# Side-chain swaps in a nanobody against nitrogen regulatory protein P-II

The target, nitrogen regulatory protein P-II: MKKIEAIIKPFKLDEVKQALLAFDVMGLTVTEAKGFGPKNARTEFYRGVGYDLDFIPAVKIEVTLDDGASGAVVEAIRQAATTGGAGDGKIFVSSVEKVVRIRTGETGRDAI

The starting nanobody, numbered sequentially along its chain: QVQLQESGGGLVQAGGSLRLSCAASGRTFNIVYTGWFRQAPGTEREFVAAIHWPGGPAYYADSVKGRFTISIDKAKNTVYLQMNSLKPEDTAVYYCAAYVQLVGGGYQKYWGQGTQVTVSS

Co-folded model of the target and the binder:
Amino acid sequence: MKKIEAIIKPFKLDEVKQALLAFDVMGLTVTEAKGFGPKNARTEFYRGVGYDLDFIPAVKIEVTLDDGASGAVVEAIRQAATTGGAGDGKIFVSSVEKVVRIRTGETGRDAI
Amino acid sequence: QVQLQESGGGLVQAGGSLRLSCAASGRTFNIVYTGWFRQAPGTEREFVAAIHWPGGPAYYADSVKGRFTISIDKAKNTVYLQMNSLKPEDTAVYYCAAYVQLVGGGYQKYWGQGTQVTVSS
Repeated sequence: MKKIEAIIKPFKLDEVKQALLAFDVMGLTVTEAKGFGPKNARTEFYRGVGYDLDFIPAVKIEVTLDDGASGAVVEAIRQAATTGGAGDGKIFVSSVEKVVRIRTGETGRDAI
Repeated sequence: QVQLQESGGGLVQAGGSLRLSCAASGRTFNIVYTGWFRQAPGTEREFVAAIHWPGGPAYYADSVKGRFTISIDKAKNTVYLQMNSLKPEDTAVYYCAAYVQLVGGGYQKYWGQGTQVTVSS
């Protein structure tokens, strides 16, 4: 079982959601985020304010799914989220040791 | 509503080929994605392939990439799964699925009845 975490531009959220329909995704969690990196720095801040850095809005999508589909889902998210420009984000794939449904205590695939 | 009917399953020797068909009827112009899943006895249903309707990017499970091809015949409202270089591990019931955009928003998933594919060594 894999967990996929995608940090993407906020305006790409709907496109990514549509792409994920094809994969019988068990659940999708969206978190609002702000990202920082050297290419996200705004040059206006060097001129007169003393702020060196500016955070850029992003969203994090989390989905859990079967190992065999993870490659296809990663590619679908990448294609839907890319603009070709800076700040397109990243996709992280991790193995999930255990999933527990809070309401029932069900584990594994039954929990998702 | 959308109704899905699979066909083309059967018994085949390892290394052989089959083509599965899934005929869609009803409100087919609202389909967004269609694809194939499979389930072997004692296992969970697993993703095989998907394609944007009525055409677009196709996605494949790692275990079938390079051997299976999904395609659509728009005129017949039919999605196909061409399965080449079949292995005993491909033995399963194959289900067609379609995701349909509802009027007013949201999506509904529809499943076919399944077609048995058996690959003997």

All structures and effects on binding described here were computed, so they are predictions rather than measurements.

## Round 1: Y33R, Y99S and Y107G

Three binder tyrosines changed together. Y33, in CDR1, had rested on target Q18, A19 and A22. In CDR3, Y99 had touched L21 and A22 and hydrogen-bonded to the L21 backbone, while Y107 had touched L21 and hydrogen-bonded to Q18.

The variant was predicted to bind far less avidly than the starting design, our first template. It had no reliable pose, perhaps because so much aromatic surface had left one target helix at once.

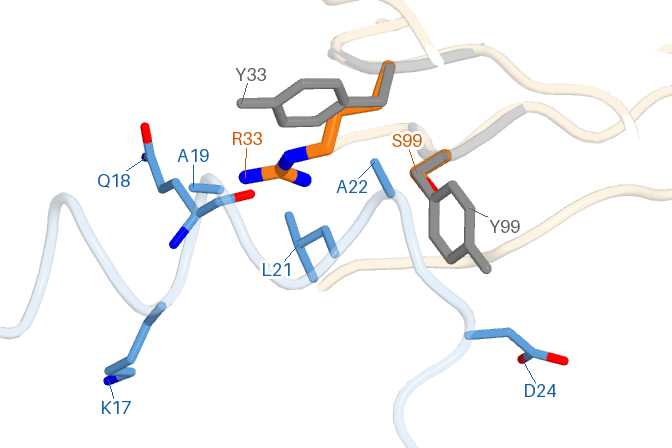
Y33R and Y99S laid onto the template's pose near target Q18, A19, L21 and A22, with old side chains gray, new ones orange and target residues blue. These views use one predicted model apiece and draw its polar contacts as dashes; the description keeps to bonds found in a majority of the models.

## Round 2: Y33F, Y59K and Y99K

Y33 lost its hydroxyl, and lysines replaced Y99 and the CDR2 residue Y59, which had lain against target F23, E75 and A76.

When these swaps went in, predicted affinity fell steeply, and the template stayed. The binder could not be placed with confidence. Two new charges beside largely nonpolar surfaces were plausible culprits, though neither was isolated.

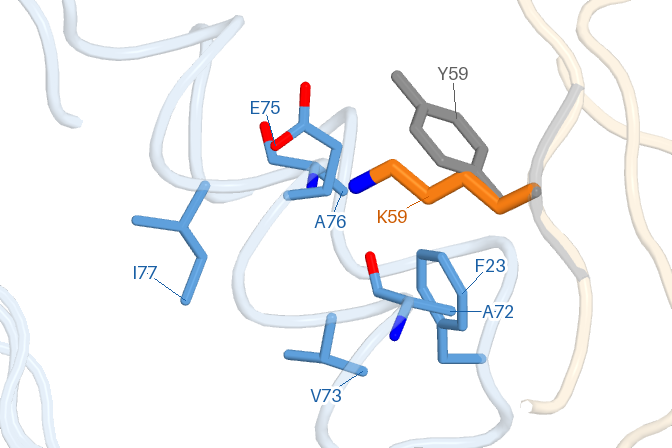
Y59K, superimposed on the template's pose, near target F23, A72, E75 and A76.

## Round 3: Y33F, Y59D and K109R

Alongside Y33F, aspartate took Y59's place by target F23, E75 and A76. Arginine replaced binder K109, a CDR3 residue that had formed a salt bridge with target D24.

As a result, much of the predicted affinity was lost, and the swaps were dropped. No dependable complex emerged. Aspartate would have covered little of F23 and might have repelled E75, but the other swaps could also have contributed.

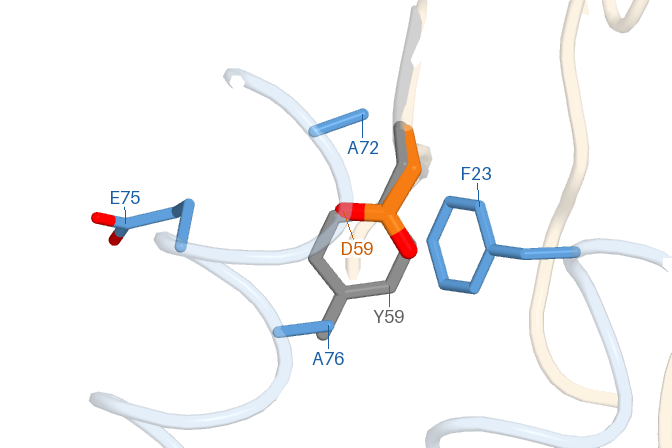
Y59D on the template's pose, with target F23, A72, E75 and A76.

## Round 4: Y33L, Y59I and Y107N

Aliphatic side chains replaced binder Y33, over target Q18, A19 and A22, and Y59, over F23, E75 and A76. Asparagine replaced Y107, beside Q18 and L21.

Where these swaps were made, modelled affinity dropped sharply below the template's. The pose was uncertain, hinting that hydrophobicity alone might not substitute for broad, flat rings.

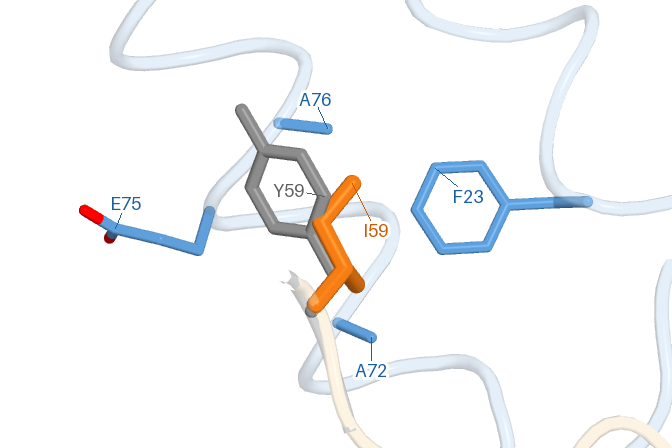
Y59I overlaid on the template's pose beside target F23, A72, E75 and A76.

## Round 5: Y99L

Only binder Y99 changed, giving up a ring that had touched target L21 and A22 and a hydrogen bond to the L21 backbone.

With Y99L, the binder was predicted to bind more tightly, and it became the template. Leucine packed against Q18 and L21. Binder K109 now supplied a hydrogen bond to the L21 backbone, and framework R45 gained a salt bridge with target D24. The smaller side chain may have let these neighbors settle into better positions.

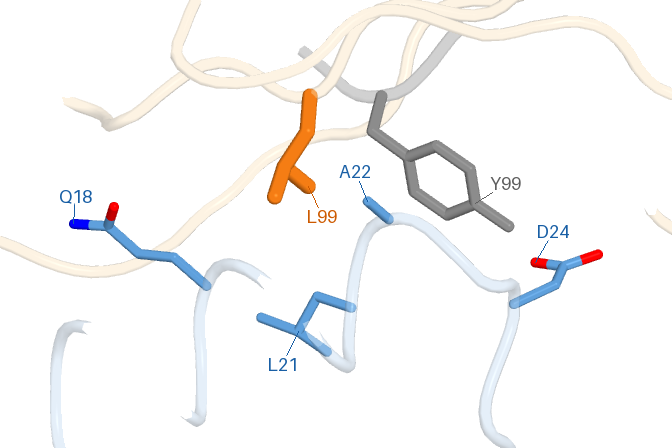
Y99L among target Q18, L21, A22 and D24.

## Round 6: V32L, Y33R and Y107V

In CDR1, V32 had touched target Q18, and Y33 had covered Q18, A19 and A22. Binder Y107 had by now been hydrogen-bonding to D14 and Q18 while packing against Q18 and L21.

Had these swaps gone ahead, the template would have remained by far the better binder, according to the prediction. The variant found no convincing pose. All three positions bordered Q18, so their effects were hard to separate.

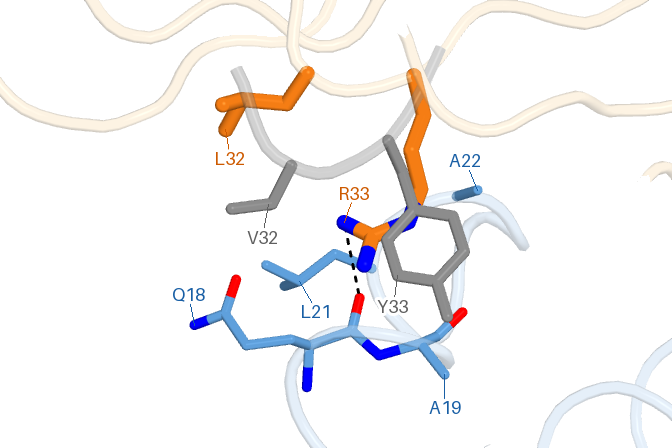
Y33R and V32L near target Q18, A19, L21 and A22.

## Round 7: Y33R

Here arginine alone replaced the binder ring lying over target Q18, A19 and A22.

The variant was expected to bind much less avidly than the template and was set aside. Again the pose was unreliable. Two alanines offer a flexible, charged side chain nothing to pair with, and this swap could have sufficed to explain rounds 1 and 6.

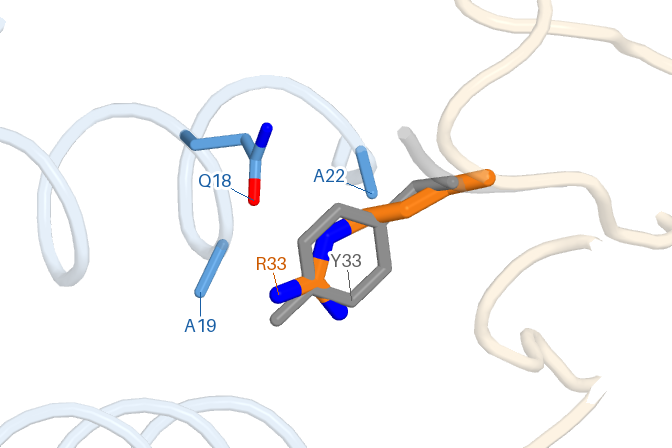
Y33R beside target Q18, A19 and A22.

## Round 8: T28I, P57L and L99N

Binder T28, in CDR1, had made no lasting target contact. P57, in CDR2, had touched target Q79, and L99 had packed against Q18 and L21.

When these went in, predicted affinity rose, and all three entered the template. I28 still had no persistent contact, L57 kept Q79, and N99 only grazed Q18, L21 and A22. Binder Y59 lost a contact with Q79, and Y107 lost one with L21. The contacts did not explain the gain, and no single swap could be credited.

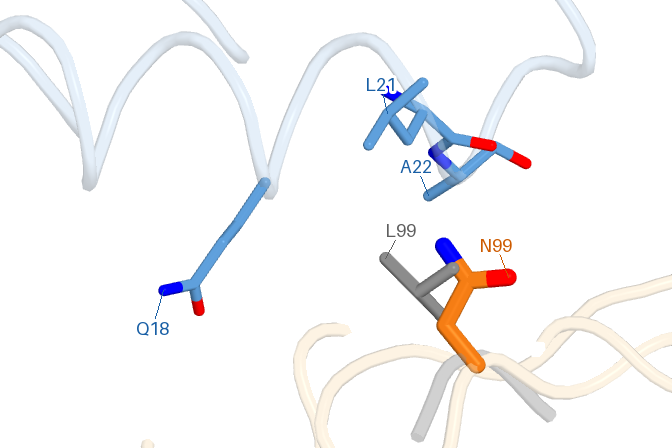
L99N with target Q18, L21 and A22.

## Round 9: V32L, G55S and K109R

Binder V32 had only brushed target Q18, and G55, in CDR2, had no regular partner. K109 had held both the L21 backbone and the D24 carboxylate.

As a result of these swaps, the binder gained predicted affinity, and all three were carried forward. L32 packed against Q18, while S55 made no consistent contact. Binder R109 kept both of lysine's interactions and added packing on A22. N99 gained a hydrogen bond to Q18, although Y59 lost contact with A72. Longer side chains at 32 and 109 probably filled the interface better, but their shares were unresolved.

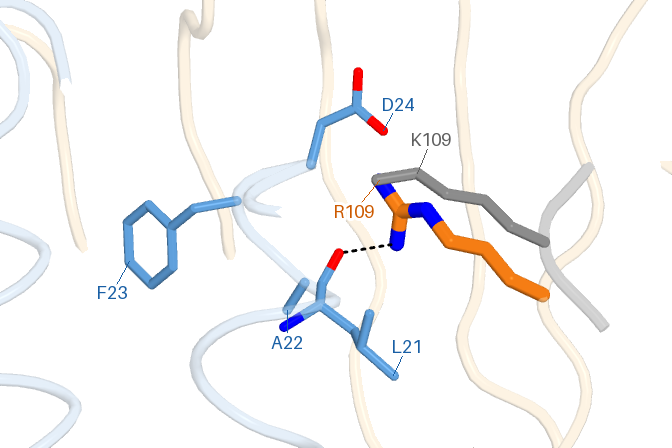
K109R next to target L21, A22, F23 and D24.

## Round 10: N99D

Binder N99 had been hydrogen-bonding to both the side chain and backbone of target Q18. Aspartate kept its shape but introduced a negative charge.

Where this swap was made, predicted affinity plunged, so asparagine stayed. There was no trustworthy pose. Aspartate cannot donate a side-chain hydrogen bond, but neither could the tolerated leucine, so the likelier problem was burying a charge against the helix.

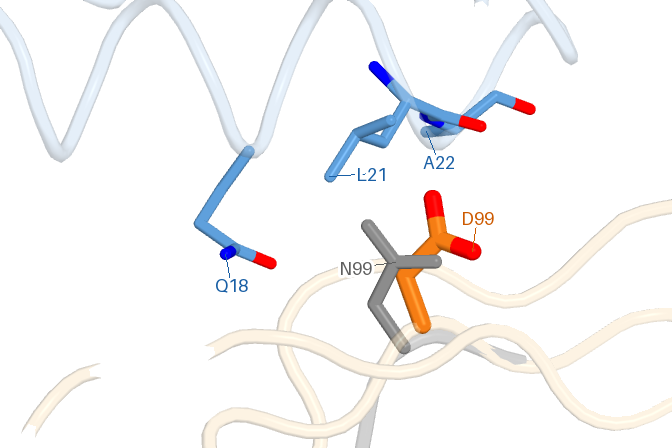
N99D placed on the template's pose near target Q18, L21 and A22.

## Round 11: L57T, Y59K and N99T

Binder L57 had touched target Q79, Y59 had covered F23, E75 and A76, and N99 had bonded to Q18.

With these swaps, the binder appeared in the prediction to bind far less tightly than the template. Its placement was unresolved. As in round 2, the chance of pairing lysine with E75 did not rescue a variant missing the Y59 ring.

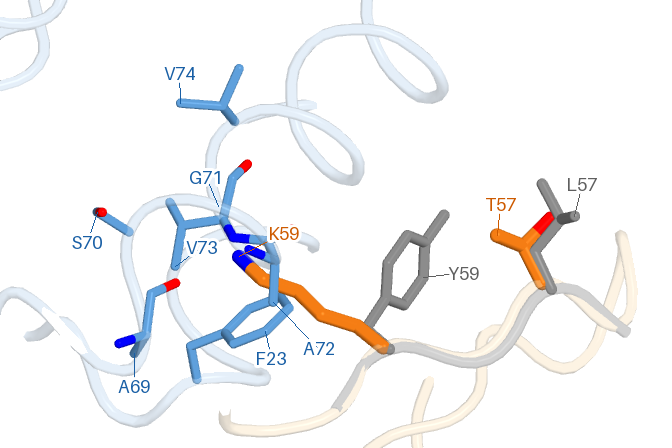
Y59K and L57T on the template's pose, near target F23, A69 and A72.

## Round 12: Y59V

Valine alone replaced binder Y59, shrinking the side chain against target F23, E75 and A76.

Had Y59V gone ahead, the template would have been much the stronger predicted binder, so tyrosine stayed. Valine touched F23, A72 and E75 but missed A76. Binder R109 gained a hydrogen bond to the A22 backbone, while N99 lost its bond to the Q18 side chain. The ring's breadth probably mattered, perhaps also for seating the rest of the binder.

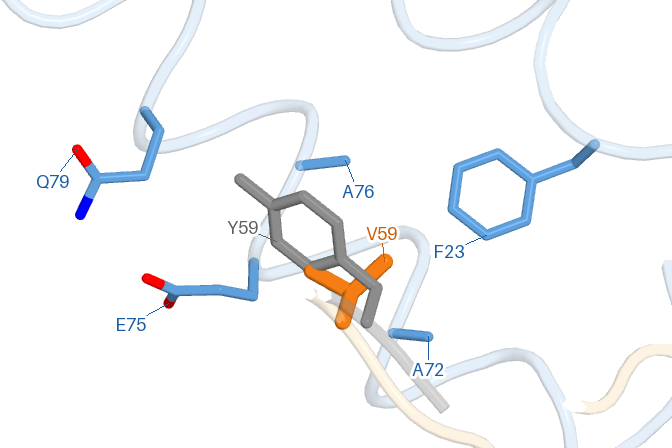
Y59V among target F23, A72, E75, A76 and Q79.

## Round 13: Y59H, Y107R and R109K

Histidine replaced binder Y59 over target F23, E75 and A76, and arginine replaced Y107 against Q18. Binder R109, which had engaged L21, A22 and D24, reverted to lysine.

The variant was predicted to bind far less avidly than the template and gave no credible pose. Lysine had served at 109 before, so suspicion fell more on the smaller, more polar ring at 59 or the new charge at 107.

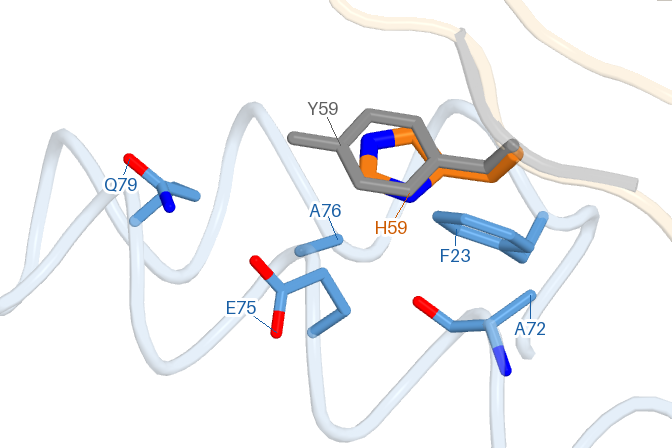
Y59H facing target F23, A72, E75, A76 and Q79.

## Round 14: Y33V, N99S and Y107S

Three binder side chains around target Q18 were shortened. Y33 had also covered A19 and A22, N99 had supplied hydrogen bonds, and Y107 had supplied packing.

When these went in, computed affinity fell far below the template's. No pose was well defined, probably because too little side chain remained to grip this helix.

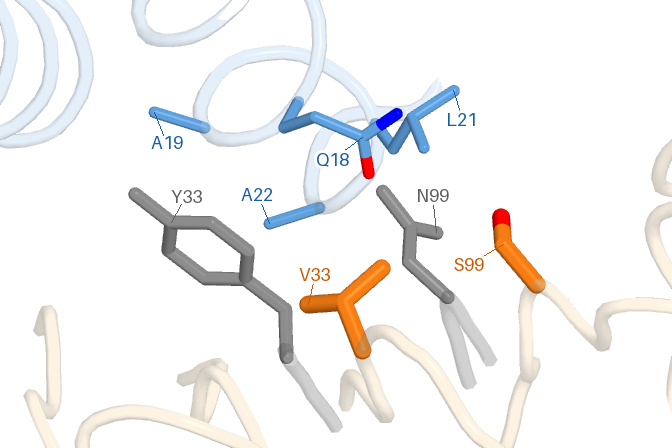
Y33V and N99S near target Q18, A19, L21 and A22.

## Round 15: Y33M

Methionine, uncharged and flexible, replaced the binder tyrosine spanning target Q18, A19 and A22.

As a result, a great deal of predicted affinity was lost, and Y33 stayed. Methionine touched only A22. Binder N99 lost both hydrogen bonds to Q18, and binder R109 lost its salt bridge with D24. New contacts from Y59 to A72 and from R109 to the A22 backbone did not compensate. The rigid ring seemed to support interactions well beyond its own.

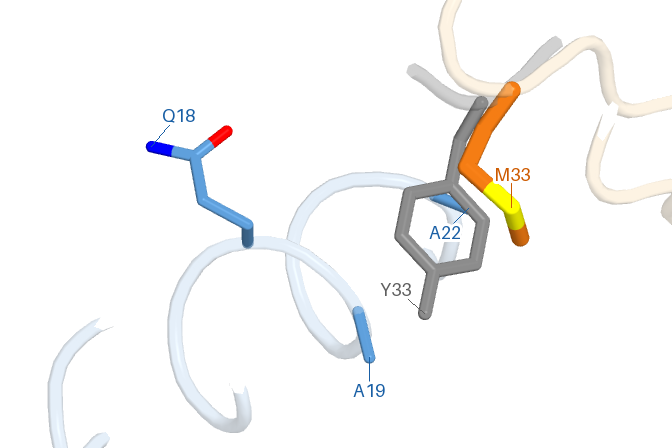
Y33M against target Q18, A19 and A22.

## Round 16: L32V, Y59R and N99S

Binder L32 and N99, both in contact with target Q18, were shortened, and arginine replaced Y59 over F23, E75 and A76.

Where these swaps were made, expected affinity slid far below the template's. The binding mode was uncertain. Given round 12, losing the Y59 ring could have been enough.

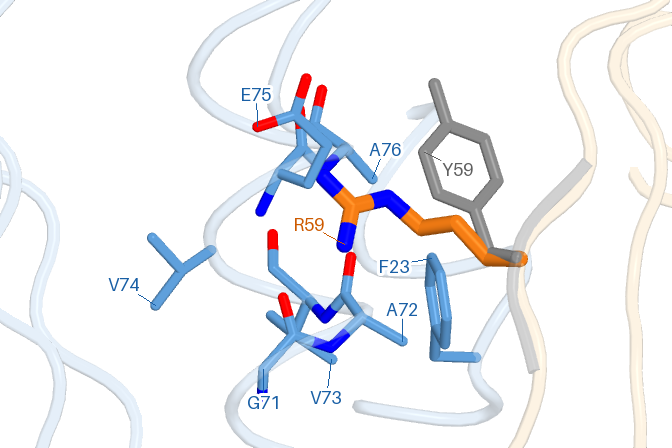
Y59R superimposed on the template's pose near target F23, A72, E75 and A76.

## Round 17: L57I, N99W and R109K

Binder L57 had touched target Q79, N99 had hydrogen-bonded to Q18, and binder R109 had engaged L21, A22 and D24.

With these swaps, the binder was predicted to bind less tightly, and the template stayed. I57 retained Q79, and W99 packed against Q18 and L21 without asparagine's hydrogen bonds. K109 kept the L21 backbone bond and D24 salt bridge but not the A22 contact. The changes at 99 or 109 could have accounted for the decline.

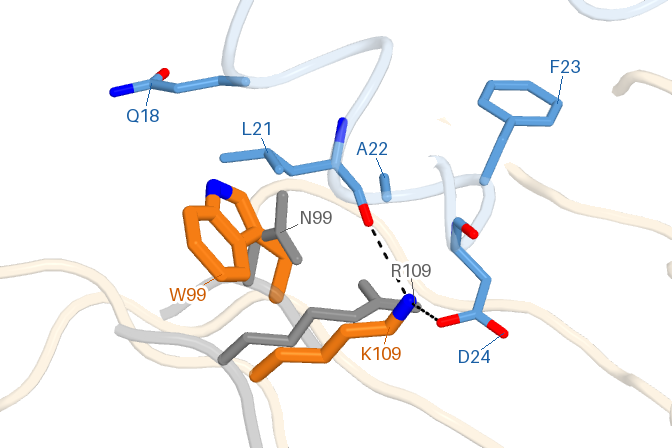
R109K and N99W with target Q18, L21, A22, F23 and D24.

## What this target wants from a binder

The best design came from round 9 and carried T28I, V32L, G55S, P57L, Y99N and K109R. It was predicted to bind far better than the starting nanobody, with a confidently modelled interface.

Its sequence: QVQLQESGGGLVQAGGSLRLSCAASGRIFNILYTGWFRQAPGTEREFVAAIHWPSGLAYYADSVKGRFTISIDKAKNTVYLQMNSLKPEDTAVYYCAANVQLVGGGYQRYWGQGTQVTVSS

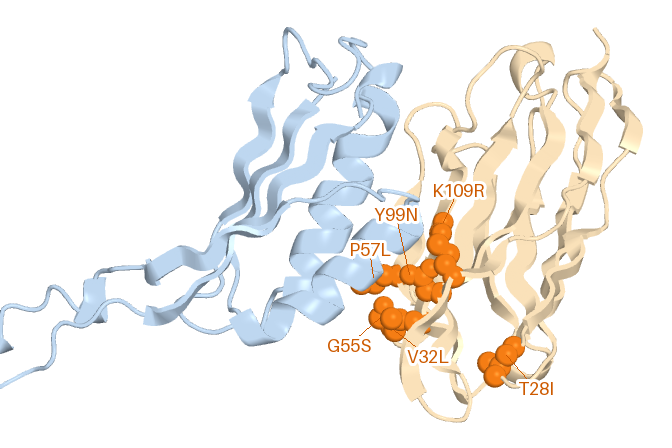
The whole final complex, with the target pale blue, the binder pale orange and side chains that differ from the start as orange spheres.

The predictions favored two binder tyrosines lying against target helices, Y33 over Q18, A19 and A22, and Y59 over F23, E75 and A76. Every variant replacing either fared far worse, although only Y33R, Y33M and Y59V were tested alone.

Around target Q18, they favored a modest, neutral side chain at binder 99, either leucine for packing or asparagine for hydrogen bonds, flanked by L32 and Y107. Y107 was only ever changed alongside Y33 or Y59, so its own importance remained open. Target D24 was met by positive charges from binder R45 and position 109, where arginine also reached A22. Binder L57 touched Q79, while I28 and S55 had no clear interface role.

The framework contacts were never varied. Binder F37 and F47 packed around target F23, W111 touched D24, D62 made a backbone hydrogen bond with G68, and E44 paired with the target's own R109, though near the like charge of D110.

Overall, the predictions favored keeping the rings at 33 and 59 and refining their surroundings, while avoiding small or charged replacements for those rings and a negative charge at 99.